Side-chain replacements in an antibody Fv directed at a bacterial dodecin domain-containing protein

The site on this bacterial dodecin domain-containing protein posed a problem of mixed chemistry. Its mostly helical surface ran from acidic residues through a patch of small hydrophobic ones to basic residues, so a binder faced both charges and a nonpolar strip within a few turns.

Target sequence: MKDKKKKKSKDEVISAASATESSGSVGSVARVTEIIASSPTSFEDAVAVGVARACKTLQNVTGAWVQDQKVDVADGKITAFRVNLKVTFILND

Starting Fv: VH: QVQLQESGPGLVKPSQTLSLTCSFSGFSLSTFFSLFGWIRQPSGKGLEWLAHIRGTNTKYYNPSLKSRLTISKDTSKNQVSLKITSVTAADTAVYFCARVNLTNPGELSWGQGTLVTVSS VL: DIQMTQSTSSLSASVGDRVTITCRASQSIDNDLNWYQQKPGKAVKLLIYWASKLHSGVPSRFSGSGSGTDYTLTISSLQQEDFATYFCQQSEDGTYTFGQGTKLEIK

Predicted structure:
Amino acid sequence: MKDKKKKKSKDEVISAASATESSGSVGSVARVTEIIASSPTSFEDAVAVGVARACKTLQNVTGAWVQDQKVDVADGKITAFRVNLKVTFILND
Amino acid sequence: QVQLQESGPGLVKPSQTLSLTCSFSGFSLSTFFSLFGWIRQPSGKGLEWLAHIRGTNTKYYNPSLKSRLTISKDTSKNQVSLKITSVTAADTAVYFCARVNLTNPGELSWGQGTLVTVSS
Amino acid sequence: DIQMTQSTSSLSASVGDRVTITCRASQSIDNDLNWYQQKPGKAVKLLIYWASKLHSGVPSRFSGSGSGTDYTLTISSLQQEDFATYFCQQSEDGTYTFGQGTKLEIK
Repeated sequence: MKDKKKKKSKDEVISAASATESSGSVGSVARVTEIIASSPTSFEDAVAVGVARACKTLQNVTGAWVQDQKVDVADGKITAFRVNLKVTFILND
Repeated sequence: QVQLQESGPGLVKPSQTLSLTCSFSGFSLSTFFSLFGWIRQPSGKGLEWLAHIRGTNTKYYNPSLKSRLTISKDTSKNQVSLKITSVTAADTAVYFCARVNLTNPGELSWGQGTLVTVSS
Repeated sequence: DIQMTQSTSSLSASVGDRVTITCRASQSIDNDLNWYQQKPGKAVKLLIYWASKLHSGVPSRFSGSGSGTDYTLTISSLQQEDFATYFCQQSEDGTYTFGQGTKLEIK
């Protein structure tokens, strides 16, 4: 865990999802794409909408990092809940 | 695999409120990406979407009926409910509930439907 | 709101025919479109989601295509069991609207 954690920061995004390989030289590659999603209701709903939309166009979505949460405010009311997501998906060969 | 069962009154008088309940089981955990909805079908006619509610509690209503519809969810009872106020004969239909996984719409379940008749 | 139109309410065809059923949206729906089959007295069955993805267990003679406002369901070689009504349904704007249905009658 030690130095492997620090060594894995960027490569963890790419290779951590590939821990299932066992048949010799087969590996897998993950890509991360950044999206912004919003909801008029909650941050939880914004995450759900964002991940669902990503699954429509990306294959093998395995997770998402919530990088930032922001709100829009007008007239003393929150008008939007926004999340910045880094979506992880496994590339097909 | 989620299983769905509708429960309704069978017969409702005009101008009253129609209340429907959908019980779900076979619950495999996350309702977070779930969308629960109500659809109706009058005899010999097409399908009409009424309302849906996400596991995150965001609600959507058919705009042509929105003033008469209320959808709610009780996660502790594994139930989704729909109320339709001021019913008329036009509300006579088979009512279905459905659940879809928003991350994989191929995971779709429909209930068997419950007939509701609005008596004259 | 988005309106879904199936311009043909019924079709008659013979076993072995290629059948195309169309569905038009009043505005672009970005492939947020499902196709359903409903047989008399039976539950609705999902055939196609996201305009072109075949649902598990659906025979490969069914396919979906289209984009923007115009979508089609194709049955490449009609079988006796394909007698049913077919509905399209969109989900792009957070609402769910169905086409009126196309009844397929097998001669």

All structures and all changes in binding came from computation, and none was measured. Residues are numbered sequentially along each chain, not by an antibody scheme. Each variant was made from the best design so far, called the parent.

In the starting model, heavy-chain R54, T56 and T58 in CDR-H2 surrounded target D45. Heavy-chain F32, F33 and T103 lay along the nonpolar strip, while light-chain D30, D32 and W50 met target K56.

Variant 1. Heavy-chain F32I+T58H outperformed the starting design in silico and became the parent. In CDR-H1, isoleucine kept the phenylalanine's packing against target E44 and A48 but no longer reached V47. In CDR-H2, histidine kept the hydrogen bond to target T41, gave up the threonine's contacts with D45 and rested against P40. The imidazole may have suited this target loop by offering both a flat face and a polar edge, although neither replacement was tested alone.

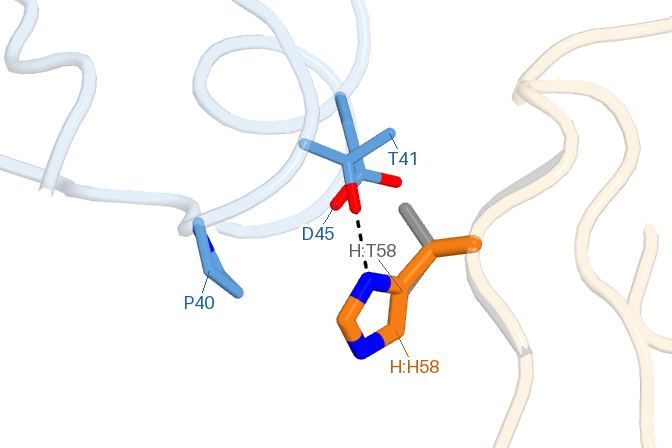
Heavy-chain T58H beside target P40, T41 and D45, with the old side chain in gray, the new one in orange and target residues in blue. Each close-up shows one of several predicted models, with close polar atoms joined by dashes; a bond that most other predictions lack is treated as absent in the text.

Variant 2. Heavy-chain R54Y+T103I with light-chain D30E+W50Q was far inferior to the parent by the score. In the parent, heavy-chain R54 formed a salt bridge with target D45, and light-chain D30 paired with target R53 and K56. Heavy-chain T103 and light-chain W50 both lay against target C55. The variant could not be placed reliably, so its contacts were unknown, but removing a positive charge and a broad aromatic face plausibly weakened both ends of the interface.

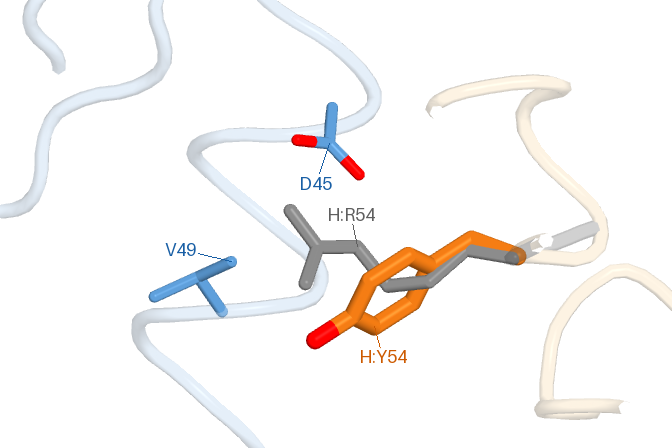
Heavy-chain R54Y, overlaid on the parent's pose near target D45 and V49.

Variant 3. Heavy-chain R54Y+T103Y with light-chain D30L+W50Q was predicted to be very harmful. Again, no dependable pose emerged. Neutral tyrosine could not reproduce the salt bridge to target D45, nor could leucine reproduce those to R53 and K56, so lost charge pairing was a likely contributor.

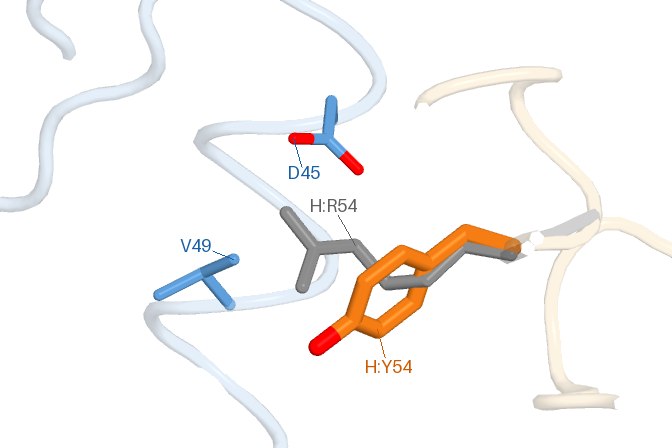
Target D45 and V49 with heavy-chain R54Y, superimposed on the parent complex.

Variant 4. Heavy-chain I32V+L102Q+T103Y with light-chain N31D underperformed severely in silico. In the parent, heavy-chain L102 had grazed target A52, heavy-chain T103 had packed against A52 and C55, and light-chain N31 had just reached K56. The variant's binding mode was uncertain. A shorter valine, a polar glutamine and a bulky tyrosine may together have fitted the nonpolar strip poorly.

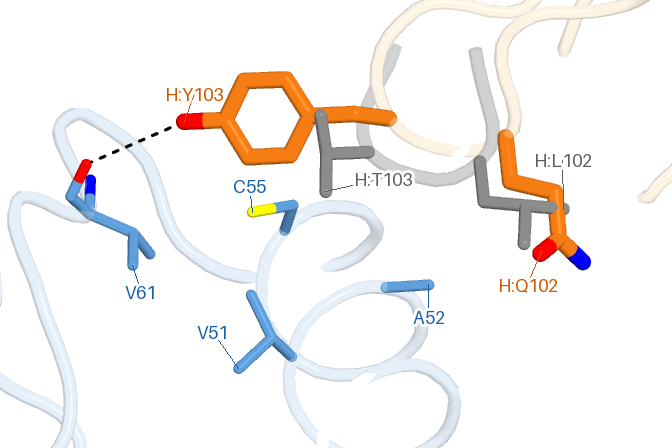
Heavy-chain L102Q+T103Y with target V51, A52, C55 and V61.

Variant 5. By the score, heavy-chain F36V with light-chain H55Q+D93T was far inferior. None of these positions made steady contact with the target before or after replacement, so the contacts did not explain the result. One possibility was that shrinking heavy-chain F36 removed internal support for the binding loops.

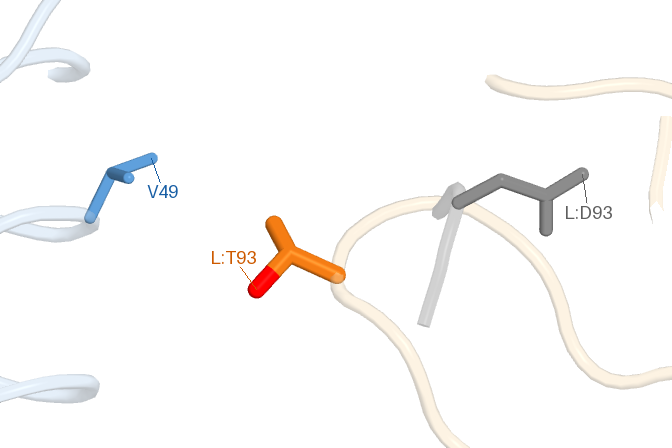
Light-chain D93T shown with target V49.

Variant 6. Heavy-chain I32F+R54Y+N57H+L102S was predicted to do substantial harm, and no trustworthy pose was obtained. Of the residues replaced, I32 had packed against target E44 and A48, L102 had brushed A52, and N57 had no steady partner. The loss of the salt bridge between heavy-chain R54 and target D45, shared with variants 2 and 3, was a plausible cause.

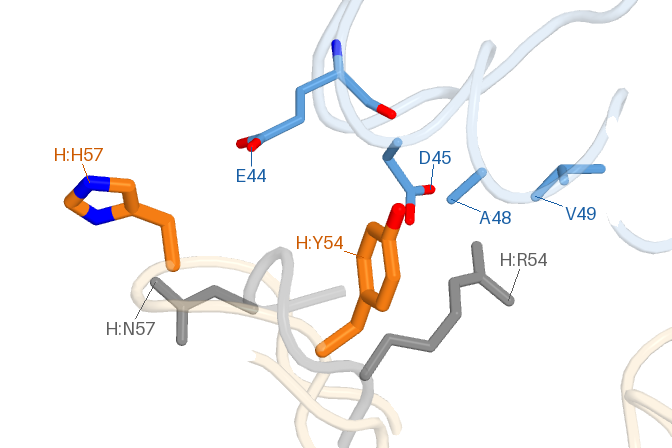
Heavy-chain R54Y+N57H, overlaid on the parent's pose beside target E44, D45, A48 and V49.

Variant 7. Heavy-chain T31N+Y60M+E107Y was superior by the score and was carried forward as the parent. The replacements fell one in each heavy-chain CDR, and neither the old nor the new residues held a steady target contact. The pose shifted, which suggested an indirect effect on how the loops sat against the site.

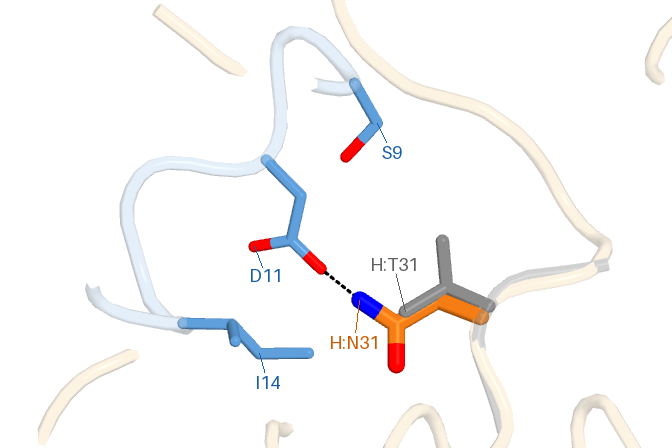
Heavy-chain T31N with target S9, D11 and I14.

Variant 8. Heavy-chain R54L+H58I+R99Y+N101I greatly underperformed the new parent in silico. Leucine only brushed target D45, where arginine had formed a salt bridge. Heavy-chain I58 still packed against target T41 and D45, as the histidine did in this parent, but lacked its P40 contact and its hydrogen bond to T41. Heavy-chain position 101 lost a slight contact with target D11, and position 99 remained without a partner. The pose shifted, and heavy-chain T56 also lost its hydrogen bond to D45. Aliphatic side chains thus appeared to be poor substitutes in this polar network.

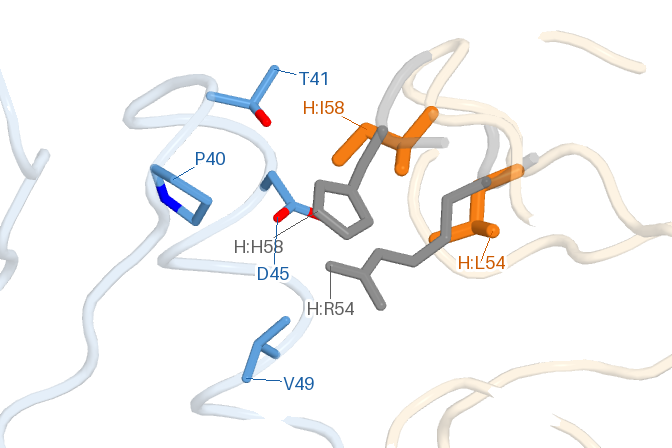
Heavy-chain R54L+H58I with target P40, T41, D45 and V49.

Variant 9. Heavy-chain I32F+H58T+Y107E, which restored three starting residues, was far inferior by the score. In a shifted pose, phenylalanine regained target V47, and threonine regained its hydrogen bond to D45 while losing the packing against P40. Heavy-chain position 107 still had no steady contact. The result supported the earlier replacements as a group and showed that recovering individual contacts need not improve a design.

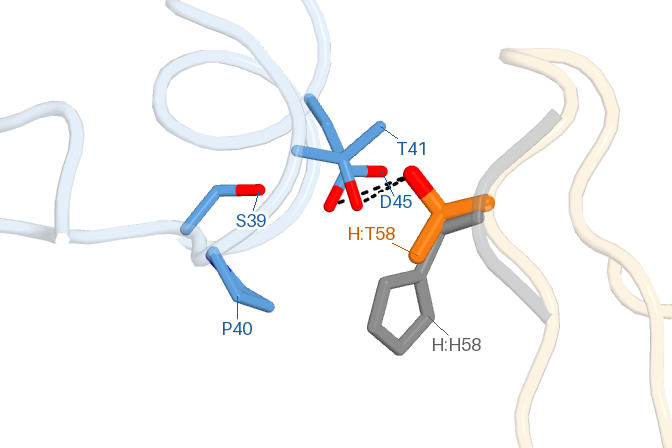
Heavy-chain H58T beside target S39, P40, T41 and D45.

Variant 10. Heavy-chain N31Y+R99E+N101F with light-chain D32E was predicted to be strongly harmful, and its placement on the target was unresolved. Among the original residues, only light-chain D32 had been firmly engaged, through packing and a salt bridge with target K56. The longer glutamate may have misplaced that charge, but the charge reversal in CDR-H3 or the added aromatic bulk could equally have disturbed the loops.

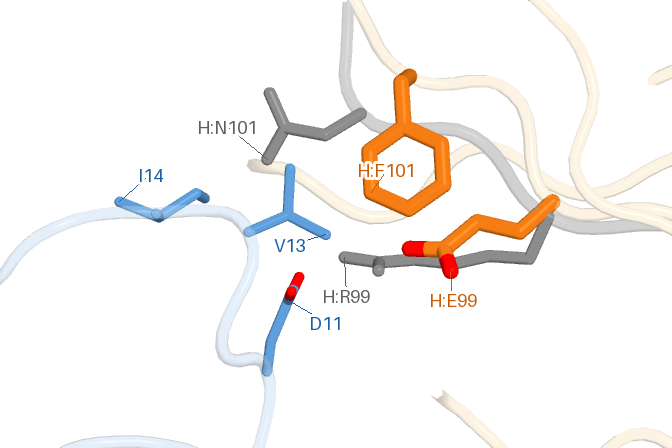
Heavy-chain R99E+N101F, overlaid on the parent's pose with target D11, V13 and I14.

Variant 11. Heavy-chain F33I+T56R+L102I underperformed by a wide margin in silico and adopted a different pose. Heavy-chain F33 had covered target A48 and V51, whereas isoleucine scarcely reached A48. Arginine lost the threonine's packing and its hydrogen bond to target D45, and only skimmed S42 and E44, despite its complementary charge. Heavy-chain I102 gained packing against target A48 and A52, which evidently did not compensate.

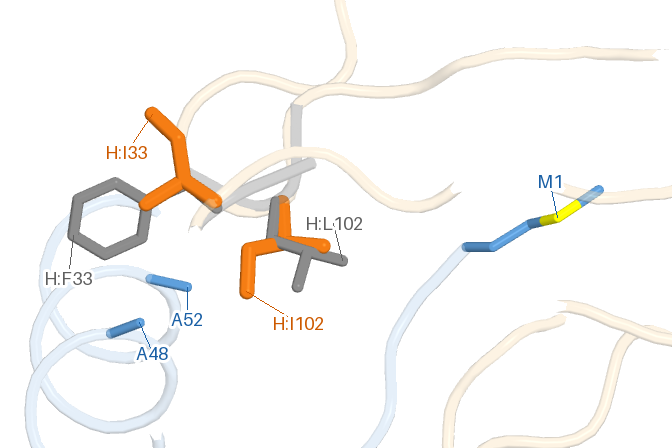
Heavy-chain F33I+L102I with target M1, A48 and A52.

Variant 12. Heavy-chain V100T+N101I+Y107F with light-chain S91D was predicted to be harmless but no real improvement, and the parent was retained. None of the new residues contacted the target steadily. As the pose shifted, light-chain D30 lost its salt bridge to target R53, and light-chain D32 lost its packing against K56. Those contacts therefore seemed dispensable, unless other changes offset their loss.

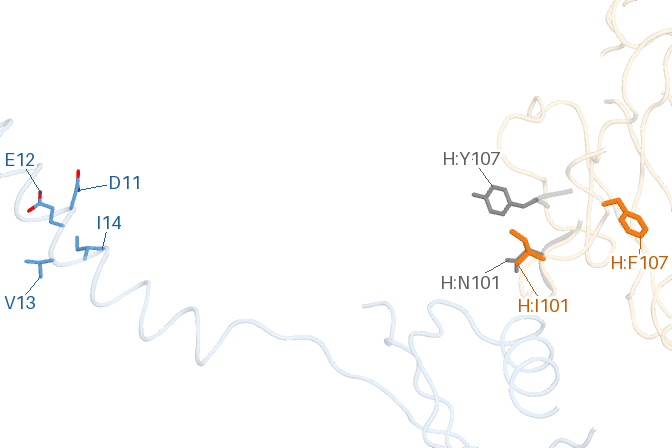
Heavy-chain N101I+Y107F with target D11, E12, V13 and I14.

Variant 13. Heavy-chain L35G+L108S with light-chain S91D+D93T was predicted to be helpful and became the parent. These positions had no steady target contact before or after replacement. The pose shifted, with the same light-chain losses as in variant 12, while both salt bridges to target K56 survived. The contacts did not account for the gain, though smaller residues in CDR-H1 and CDR-H3 may have let the loops settle differently. Light-chain D93T had also been part of variant 5, so it was not damaging in every setting.

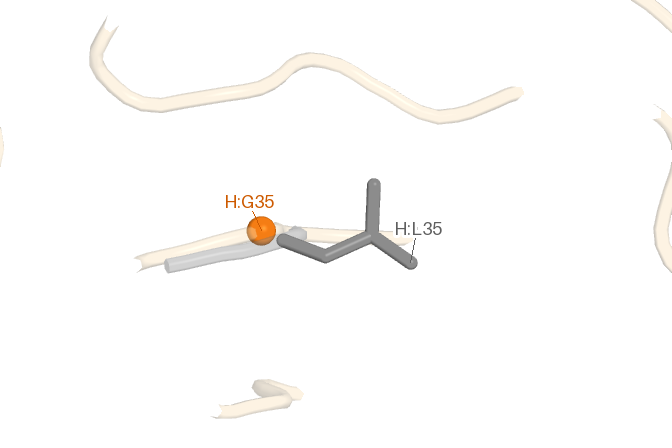
Heavy-chain L35G, with no target residue near enough to be drawn.

Variant 14. Against this parent, heavy-chain T56S+N57H+T103V with light-chain D32F was far inferior by the score. The heavy-chain contacts changed little: serine kept the packing and the hydrogen bond to target D45, histidine grazed T41 as asparagine had, and valine added A52 to the C55 contact. Light-chain F32, however, merely packed against target K56, where aspartate had formed a salt bridge. That lost charge pair was the most evident explanation, although it was not isolated.

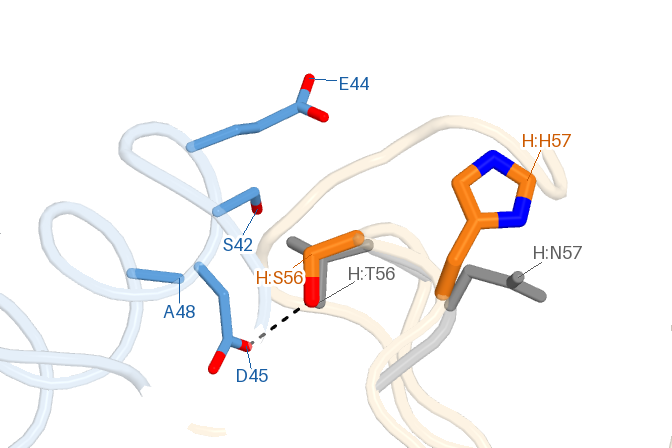
Heavy-chain T56S+N57H beside target S42, E44, D45 and A48.

Variant 15. Heavy-chain I32F+T56V+H58F with light-chain D30L underperformed sharply in silico and gave no reliable pose. Valine and phenylalanine roughly preserved the shapes of heavy-chain T56 and H58, which had hydrogen-bonded to target D45 and T41, but lacked their polar groups. Leucine removed a carboxylate that had paired with target K56. Nonpolar bulk was probably unable to replace these interactions.

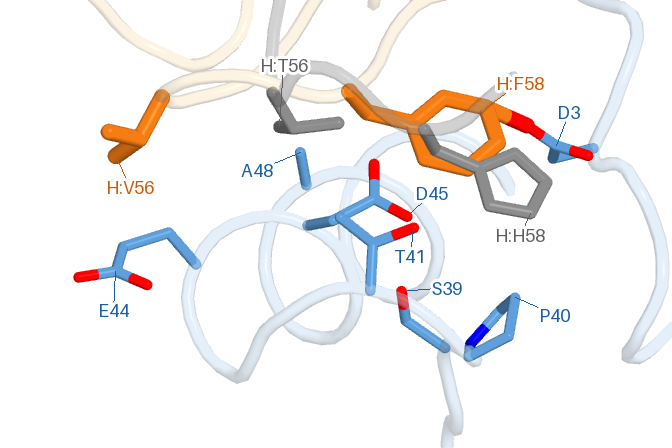
Heavy-chain T56V+H58F with target residues including P40, T41, E44 and D45.

Variant 16. Heavy-chain R54Y+K59I+N101I with light-chain T95P was predicted to be highly harmful. Tyrosine lost the salt bridge to target D45 and made only glancing contact with target M1 and D3, while the other replaced positions had no steady partners. In the shifted pose, heavy-chain H58 lost its packing against P40 and D45. Heavy-chain L102 and light-chain D91 and Y96 gained contact with target M1, apparently a poor exchange for the interactions at the acidic end.

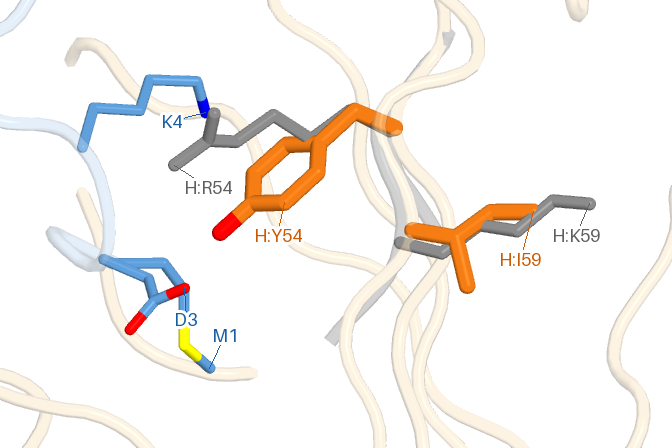
Heavy-chain R54Y+K59I with target M1, D3 and K4.

The best design overall was variant 13, which was far superior to the start by the score and had a confidently predicted interface. It carried heavy-chain T31N+F32I+L35G+T58H+Y60M+E107Y+L108S and light-chain S91D+D93T.

Final Fv: VH: QVQLQESGPGLVKPSQTLSLTCSFSGFSLSNIFSGFGWIRQPSGKGLEWLAHIRGTNHKMYNPSLKSRLTISKDTSKNQVSLKITSVTAADTAVYFCARVNLTNPGYSSWGQGTLVTVSS VL: DIQMTQSTSSLSASVGDRVTITCRASQSIDNDLNWYQQKPGKAVKLLIYWASKLHSGVPSRFSGSGSGTDYTLTISSLQQEDFATYFCQQDETGTYTFGQGTKLEIK

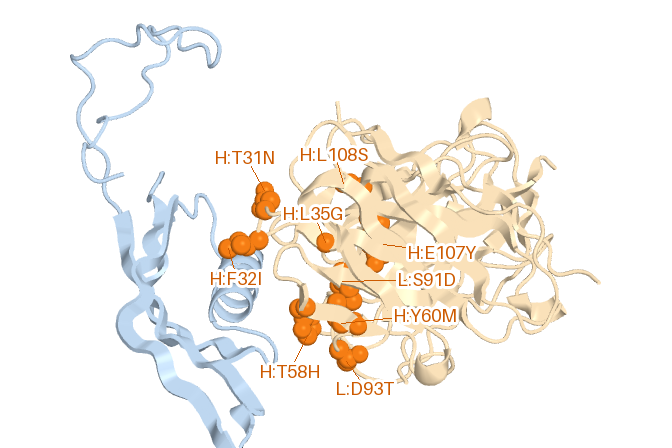
The final complex, with the target in pale blue, the binder in pale orange and side chains that differ from the start as orange spheres.

The predictions favored a binder that matched each part of the site. At the acidic end, this meant heavy-chain R54 as the counter-charge to target D45, a small hydroxyl side chain at heavy-chain 56, and heavy-chain H58 to pack against P40 and hydrogen-bond to T41. Over the nonpolar strip, they favored branched heavy-chain I32 and aromatic F33 around target A48, with compact heavy-chain T103 and the ring of light-chain W50 against C55. At the basic end, light-chain D30 and D32 both paired with target K56, while the bridge to R53 appeared optional.

The predictions disfavored variants that neutralized the partners of target D45 or K56, made the CDR-H2 hydrogen-bonding residues hydrophobic, or removed the rings of heavy-chain F33 or light-chain W50. Replacements outside the contact surface could help or harm considerably. Because every variant combined several replacements, these preferences were inferred from groups and were not established for single residues.